# Minibinder variants against Myroides MazF

The target was the mRNA interferase MazF from Myroides, a member of a family of RNA-cleaving bacterial toxins. The site was a set of strands bearing exposed hydrophobic side chains, bordered by loops with several charged and polar residues.

Target sequence: MEYKQRDLVLVKFPFTDLTGFKVRPALIISNSSVNKSNDYLIMMITTQHIGDSFGIEFDNDYLTTPLKPPITKAYIYTKKLALLDKTIIHKKISALKNLSKFQNIIEQHISSITLEED

Starting design, a helical minibinder of 68 residues: QPPRPPTEAELEETERRFLEAAANGDAWDFLFQQAADIDDPAGKVRWRSPRYQALLQKMMRRARELDQ

Co-folded model of the target and the binder:
Amino acid sequence: MEYKQRDLVLVKFPFTDLTGFKVRPALIISNSSVNKSNDYLIMMITTQHIGDSFGIEFDNDYLTTPLKPPITKAYIYTKKLALLDKTIIHKKISALKNLSKFQNIIEQHISSITLEED
Amino acid sequence: QPPRPPTEAELEETERRFLEAAANGDAWDFLFQQAADIDDPAGKVRWRSPRYQALLQKMMRRARELDQ
């Protein structure tokens, strides 16, 4: 496996209007049971505030390797998922070191897919 | 004020900042942060600009070269 759970990566994704490619920062959330086949489940990262309650804030203090210049506020968008082949991933930049923060990210996503009451 | 495409001077400044980051070994950190603003209104306009796309491809190519 080239990448692992909690890696922060830069991924290449084509624009739907095909005017170029879109590069996105992302968090790998899948564990080795998925990653062993070189497929990775990711959540998108943005610096834009997310008003729909599915954003989890983080900053450089949560990273194994702080970014330069430091990020002071960014969000994991816990409902914006994709399953990507390793060839779509350009580079590992850092990783999320805080396990409690990672657990909260996963739990927020799971809350959106629990069985809905009638 | 509504966002607008970047000017030539803004593109030149972006490239200058990238080259400074690359000289310090931070090329990918710079690119990661450039990509993180895509959902901002100004970021969306910038990313759809053909001139910004060309600059991005140039910067990505340079970052890969430096990884060798």

All structures and outcomes here came from structure prediction, and none was measured in the lab. Each candidate was made from the current lead and compared with it, and its mutations were carried forward only if it ranked better.

## Helix 2 and the target's K68 loop

The first candidate, D29Q, ranked about the same as the starting design. In binder helix 2, D29 lay against MazF L67 and hydrogen-bonded to the backbone of MazF K68. Glutamine did both as well, which suggested that the negative charge was dispensable here. The mutation was not kept.

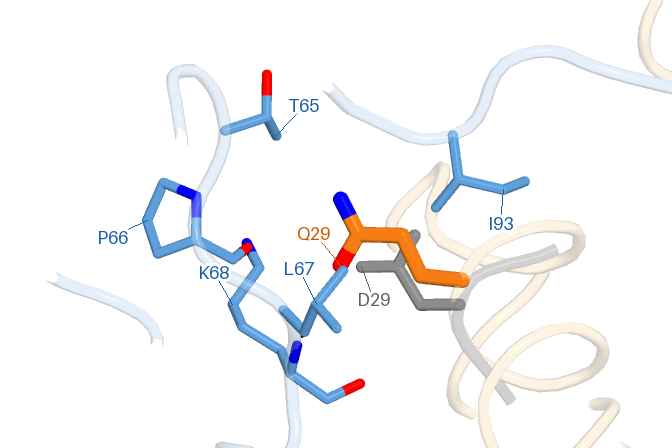
D29Q, with the old side chain in gray, the new one in orange and target residues, including L67 and K68, in blue. Each close-up shows one of several predicted models, with close polar atoms joined by dashes; a bond that most other predictions lack is treated as absent in the text.

F30L scored below the starting design. Binder F30, also in helix 2, only grazed MazF K68, yet the leucine variant could not be placed on the target with confidence. So marginal a contact did not explain the result, though the ring may have supported the binder's own fold.

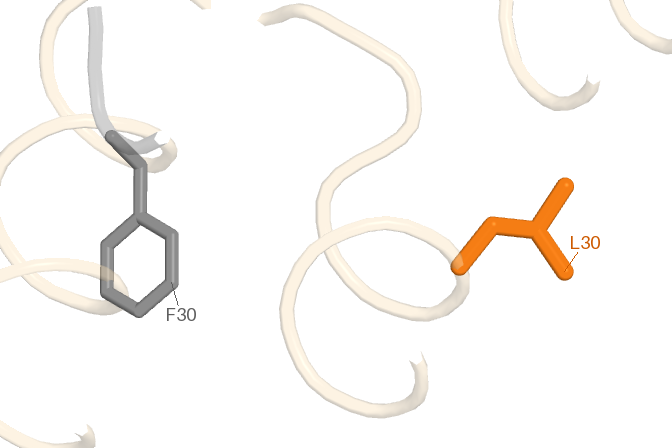
F30L laid onto the earlier design's pose, with no target residue near enough to be drawn.

With F32W, the ranking was essentially unchanged. Binder F32 reached from helix 2 into a hydrophobic patch formed by MazF L8, L10, P25, L67 and I93. Tryptophan covered much the same surface, trading L8 for the target's I71, while binder W28 lost touch with MazF I93 and binder D29 with MazF L67. The patch appeared to accept a larger aromatic ring without rewarding it, and F32 stayed.

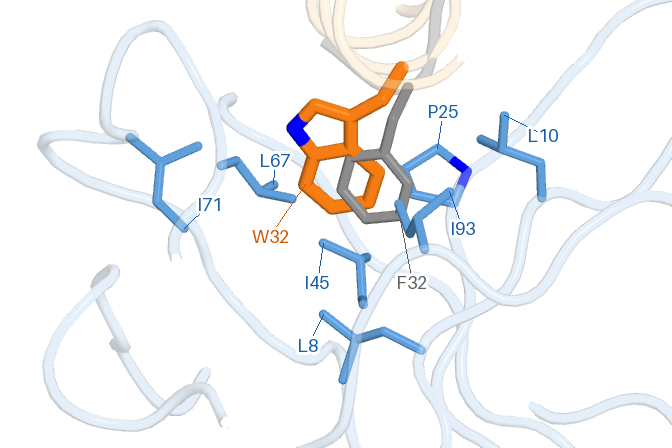
F32W among target residues L8, L10, P25, L67, I71 and I93.

D26N ranked better and became the current lead. D26, in helix 2, had packed against MazF K68 and formed a salt bridge with it, whereas the similarly sized but neutral asparagine hardly reached that lysine. Elsewhere, binder D39 gained a salt bridge with MazF K80, and binder Q33 stopped packing on MazF P69. Releasing the charge pair may have let the binder settle differently, but the contacts gave no clear reason for the gain.

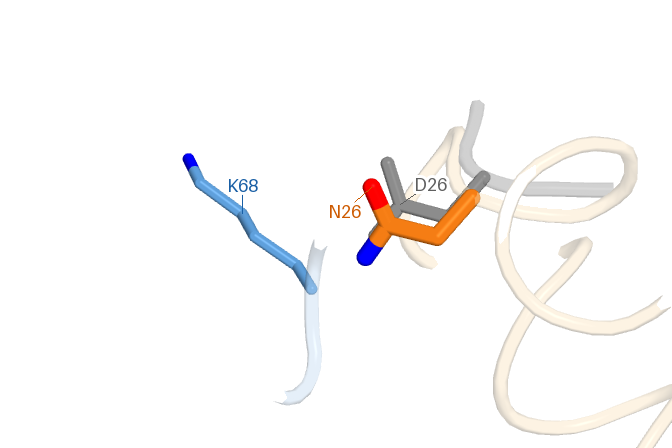
D26N beside the target's K68.

## Around the target's T47 and the outer contacts

A36I+R48H ranked worse than the current lead. Binder A36, near the end of helix 2, used its backbone to hydrogen-bond with MazF T46 and T47. Isoleucine stayed bonded to T47 and added packing against the target's P25, I45 and T46. In helix 3, histidine preserved R48's contact with MazF F15 but lost its salt bridge to MazF D17. That loss was a plausible cost of a shorter, mostly neutral side chain, although neither mutation was tried alone.

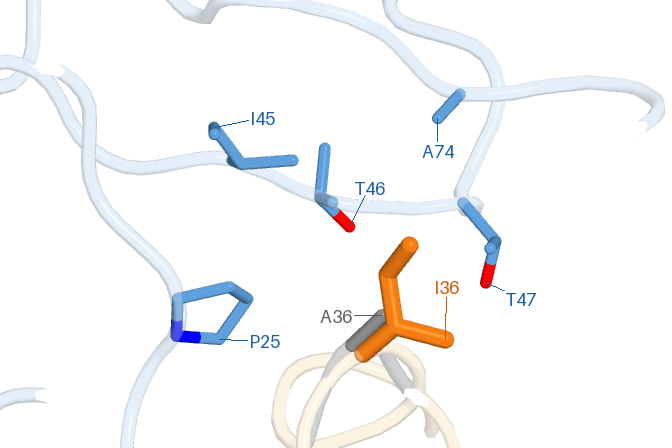
A36I with target residues P25, I45, T46, T47 and A74.

D29G+D39A scored far below the current lead, and no reliable bound arrangement emerged. In the lead, binder D29 met the target's L67 and K68, while D39, in the loop after helix 2, formed salt bridges with MazF R24 and K80. Alanine cannot pair with those basic residues, and glycine both removes a side chain and tends to destabilize a helix. Either mutation, or both, could have been responsible.

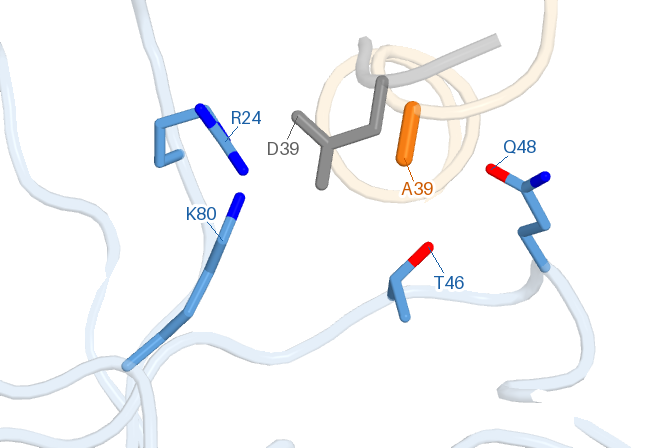
D39A with target residues R24, T46, Q48 and K80.

The candidate carrying R64Y ranked far worse. Binder R64, in helix 4, had only brushed MazF H90, but with tyrosine the position of the binder became uncertain. The contacts did not account for so large a drop. Possibly a rigid ring suited this spot less than a flexible, charged chain.

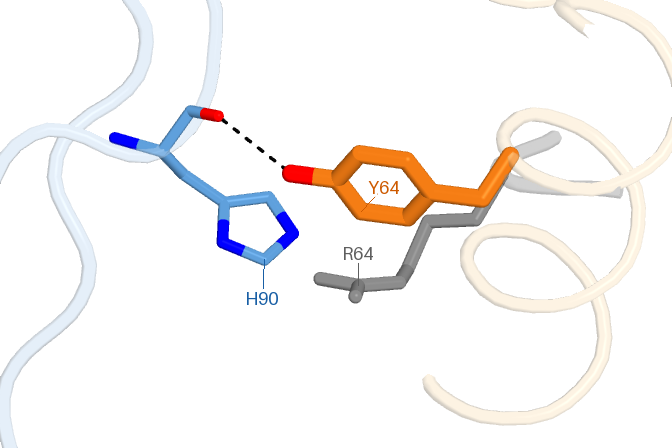
R64Y near the target's H90.

F32D+A36R scored far below the current lead and yielded no trustworthy model of the complex. Aspartate put a charge where binder F32 had covered the target's hydrophobic patch, and arginine put a long, charged chain where binder A36 approached MazF T47 backbone to backbone. Burying a charge without a partner is generally costly, so both were plausible causes, and their effects could not be separated.

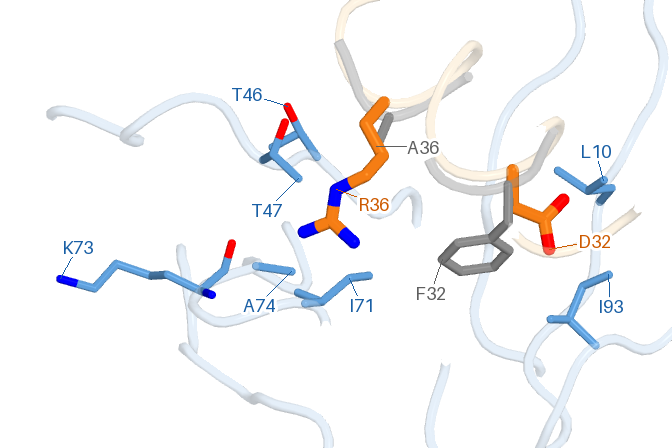
F32D+A36R laid onto the earlier design's pose, with target residues including L10, T46, T47, I71 and I93.

A36L ranked roughly level with the current lead and was not carried forward. Leucine maintained the backbone hydrogen bonding to MazF T47 and reached MazF P25. Binder Q33 regained its packing on the target's P69, while binder D39 lost its salt bridge to the target's K80. Position 36 evidently had room for a larger nonpolar side chain, so size alone was unlikely to explain the earlier results involving it.

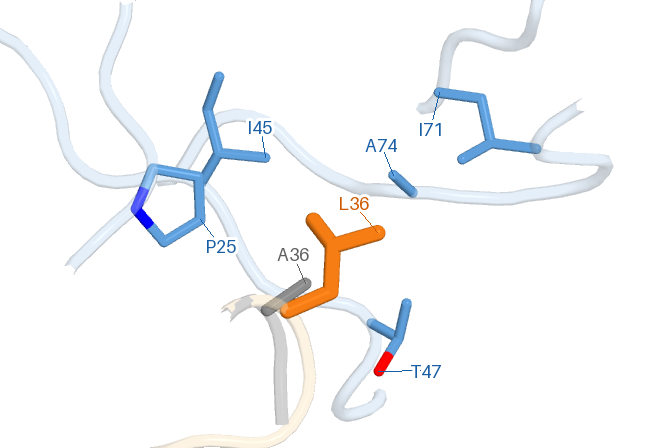
A36L with target residues P25, I45, T47, I71 and A74.

## The target's F21–R24 strand and nearby loops

D40S+L56Y ranked far better, and both mutations passed into the current lead. In helix 4, L56 had rested on MazF F21, whereas tyrosine rested on MazF V23, and binder W47 and Q53 both gained packing against F21. In the binder's loop, serine made only faint contact with MazF Q48, against which D40 had packed. Binder D37 also gained a hydrogen bond to MazF T47. The losses were D39's salt bridge to MazF K80 and the contacts of binder W28 and M60 with MazF H90. The broad tyrosine ring may have helped the binder close around the strand's hydrophobic side chains, but this candidate alone could not apportion the credit.

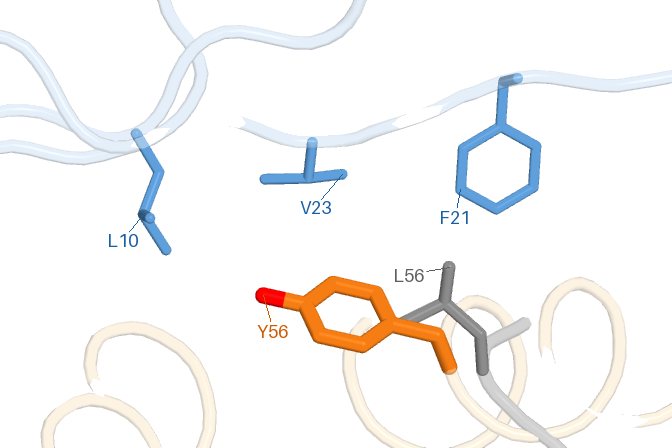
L56Y with target residues L10, F21 and V23.

Q53Y scored far below the new lead. From helix 4, Q53 had packed on MazF G20 and F21 and hydrogen-bonded to the F21 backbone. Tyrosine gave all of this up and lay against MazF F15 instead. Hydrogen bonds from binder D37 and D39 to the target's T47 and T46 also disappeared, suggesting that the ring fitted poorly where the slimmer amide had been and shifted the binder.

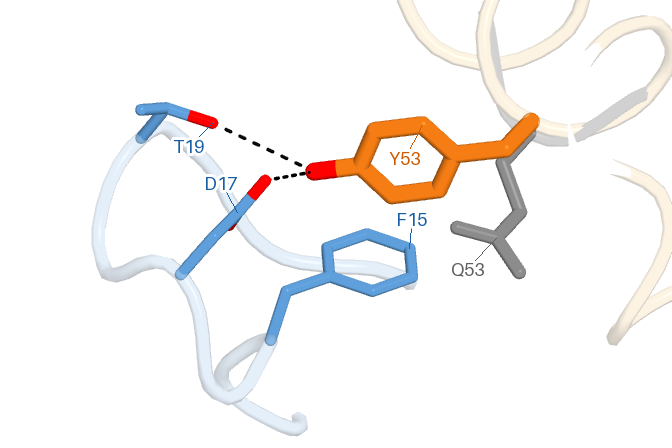
Q53Y, with the old binder laid onto the new pose, near target residues F15, D17 and T19.

I38A scored above the current lead and replaced it. In the loop after helix 2, I38 had touched both K22 and R24 of MazF. Alanine retained only the R24 contact, and nothing was gained elsewhere, so the contacts left the improvement unexplained. One possibility was that a small side chain sat more easily than a branched, hydrophobic one beside these charged residues.

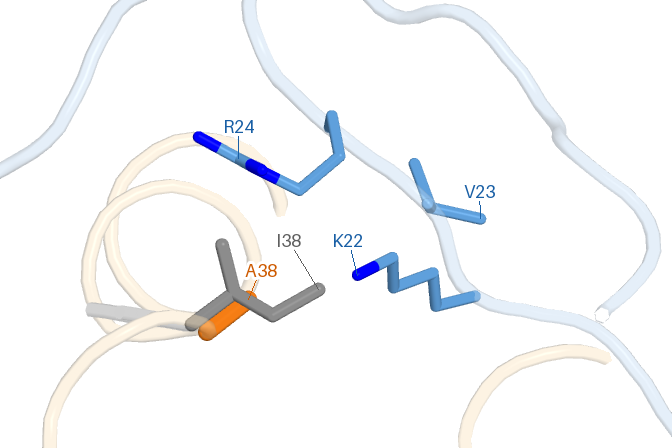
I38A next to target residues K22, V23 and R24.

With Q33L, the design ranked worse. Binder Q33, in helix 2, both packed on MazF P69 and hydrogen-bonded to its backbone. Leucine kept the packing but had no polar group for the bond, which probably contributed to the decline. Binder M60 gained contacts with the target's F21, V23 and H90, while binder D39 and S40 stopped packing on MazF Q48 and binder R48 on MazF F15.

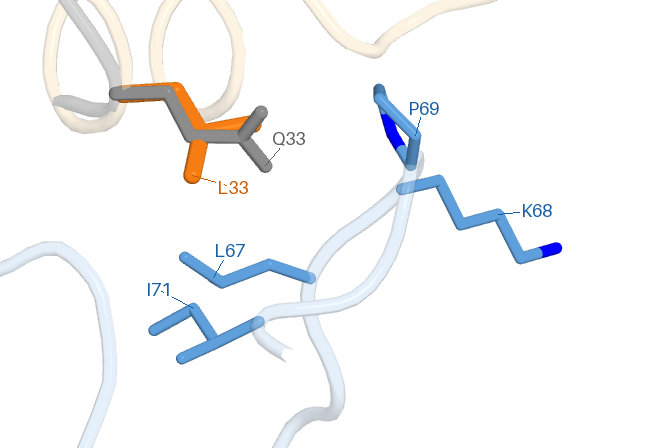
Q33L with target residues L67, K68, P69 and I71.

W47E ranked far worse than the current lead. The tryptophan in binder helix 3 had spread across MazF F21, K22 and V23. Glutamate formed a salt bridge with K22 but supplied none of that packing, and more distant contacts went too, including binder W28 with MazF I93 and binder A35 with MazF R24. A charge pair seemed a poor substitute for a broad aromatic surface on this strand.

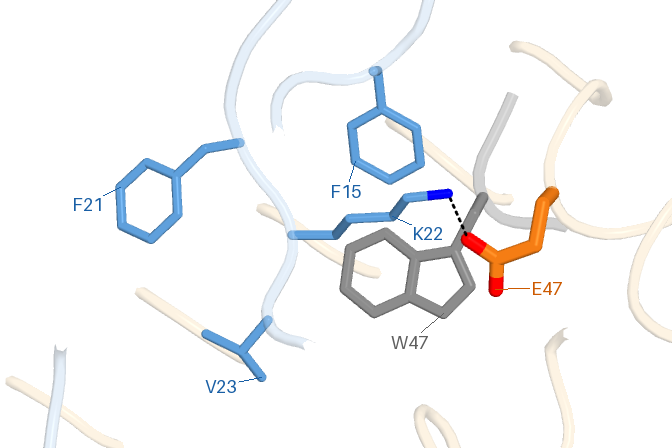
W47E with target residues F15, F21, K22 and V23.

Y56L, which restored the original residue, scored below the current lead. Leucine lost tyrosine's contact with MazF V23 and scarcely met MazF F21, and binder W47 and Q53 no longer packed on F21 either. Because binder S40 remained in place, this candidate isolated a contribution from Y56 and supported the idea that it helped its neighbors engage the strand. Whether D40S had also helped remained open.

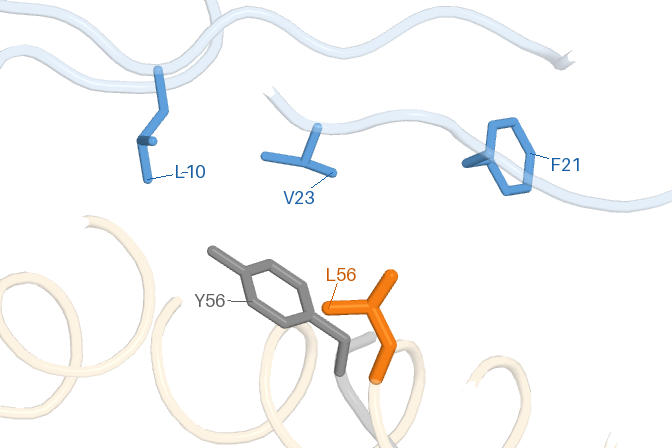
Y56L with target residues L10, F21 and V23.

## Helix 2 at the target's L10 and K68

N26D+W28Y ranked far worse. Aspartate restored the salt bridge from binder position 26 to MazF K68. Binder W28 had spanned the target's L10, K91 and I93, but the smaller tyrosine fell short of L10, and binder D39 lost its packing on MazF Q48. Reduced hydrophobic coverage was a likely cost. However, aspartate had already ranked below asparagine at position 26, so the drop could not be assigned to W28Y alone.

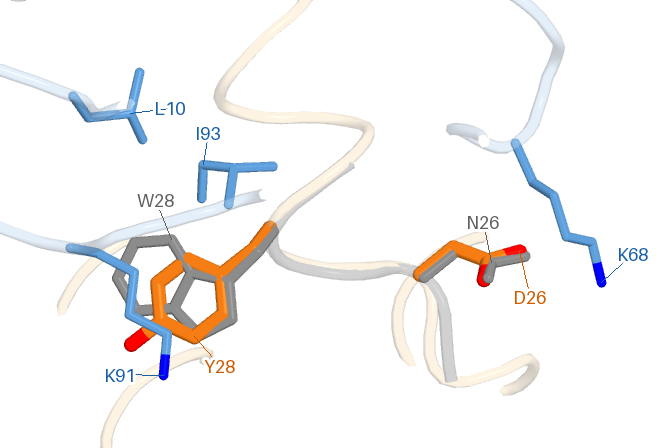
N26D+W28Y with target residues L10, K68, K91 and I93.

## The interface as a whole

The best design overall carried D26N+I38A+D40S+L56Y. It ranked far better than the starting design, and its interface was predicted with confidence.

Final sequence: QPPRPPTEAELEETERRFLEAAANGNAWDFLFQQAADADSPAGKVRWRSPRYQALYQKMMRRARELDQ

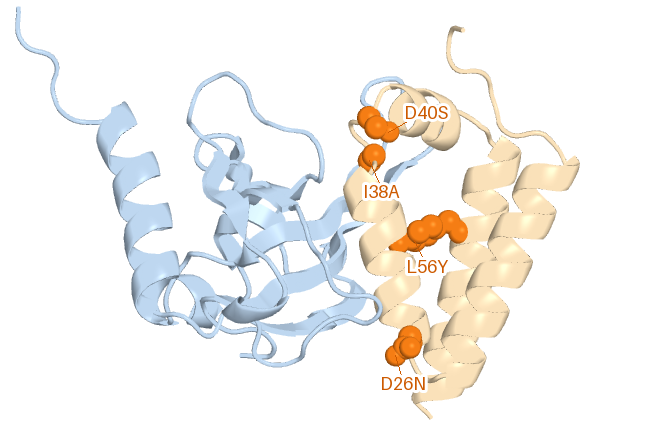
The final complex, with MazF in pale blue, the binder in pale orange and the side chains that differ from the start as orange spheres.

The predictions favored a binder that covered MazF's hydrophobic strands with aromatic side chains. The clearest evidence was for binder W47 and Y56, over the target's F21–V23 stretch. Binder W28 and F32 covered the patch around MazF L10 and I93, with tryptophan about as acceptable as phenylalanine at position 32.

Around that core, the predictions preferred glutamine at binder positions 33 and 53, neutral asparagine at 26 and a small residue at 38, with F30 and R64 left in place despite their sparse contacts. Position 29 accepted aspartate or glutamine, and position 36 alanine or leucine. Salt bridges from binder D39 to MazF R24 and from binder R48 to MazF D17 looked worth preserving, though each was removed only alongside another mutation.

The changes to avoid, according to the predictions, were an acidic residue in place of a core aromatic, a bulky ring at binder position 53 or 64, and loss of the hydrogen-bonding side chain at 33. A smaller ring at 28, glycine at 29 and arginine at 36 were also suspect, on the weaker evidence of paired mutations.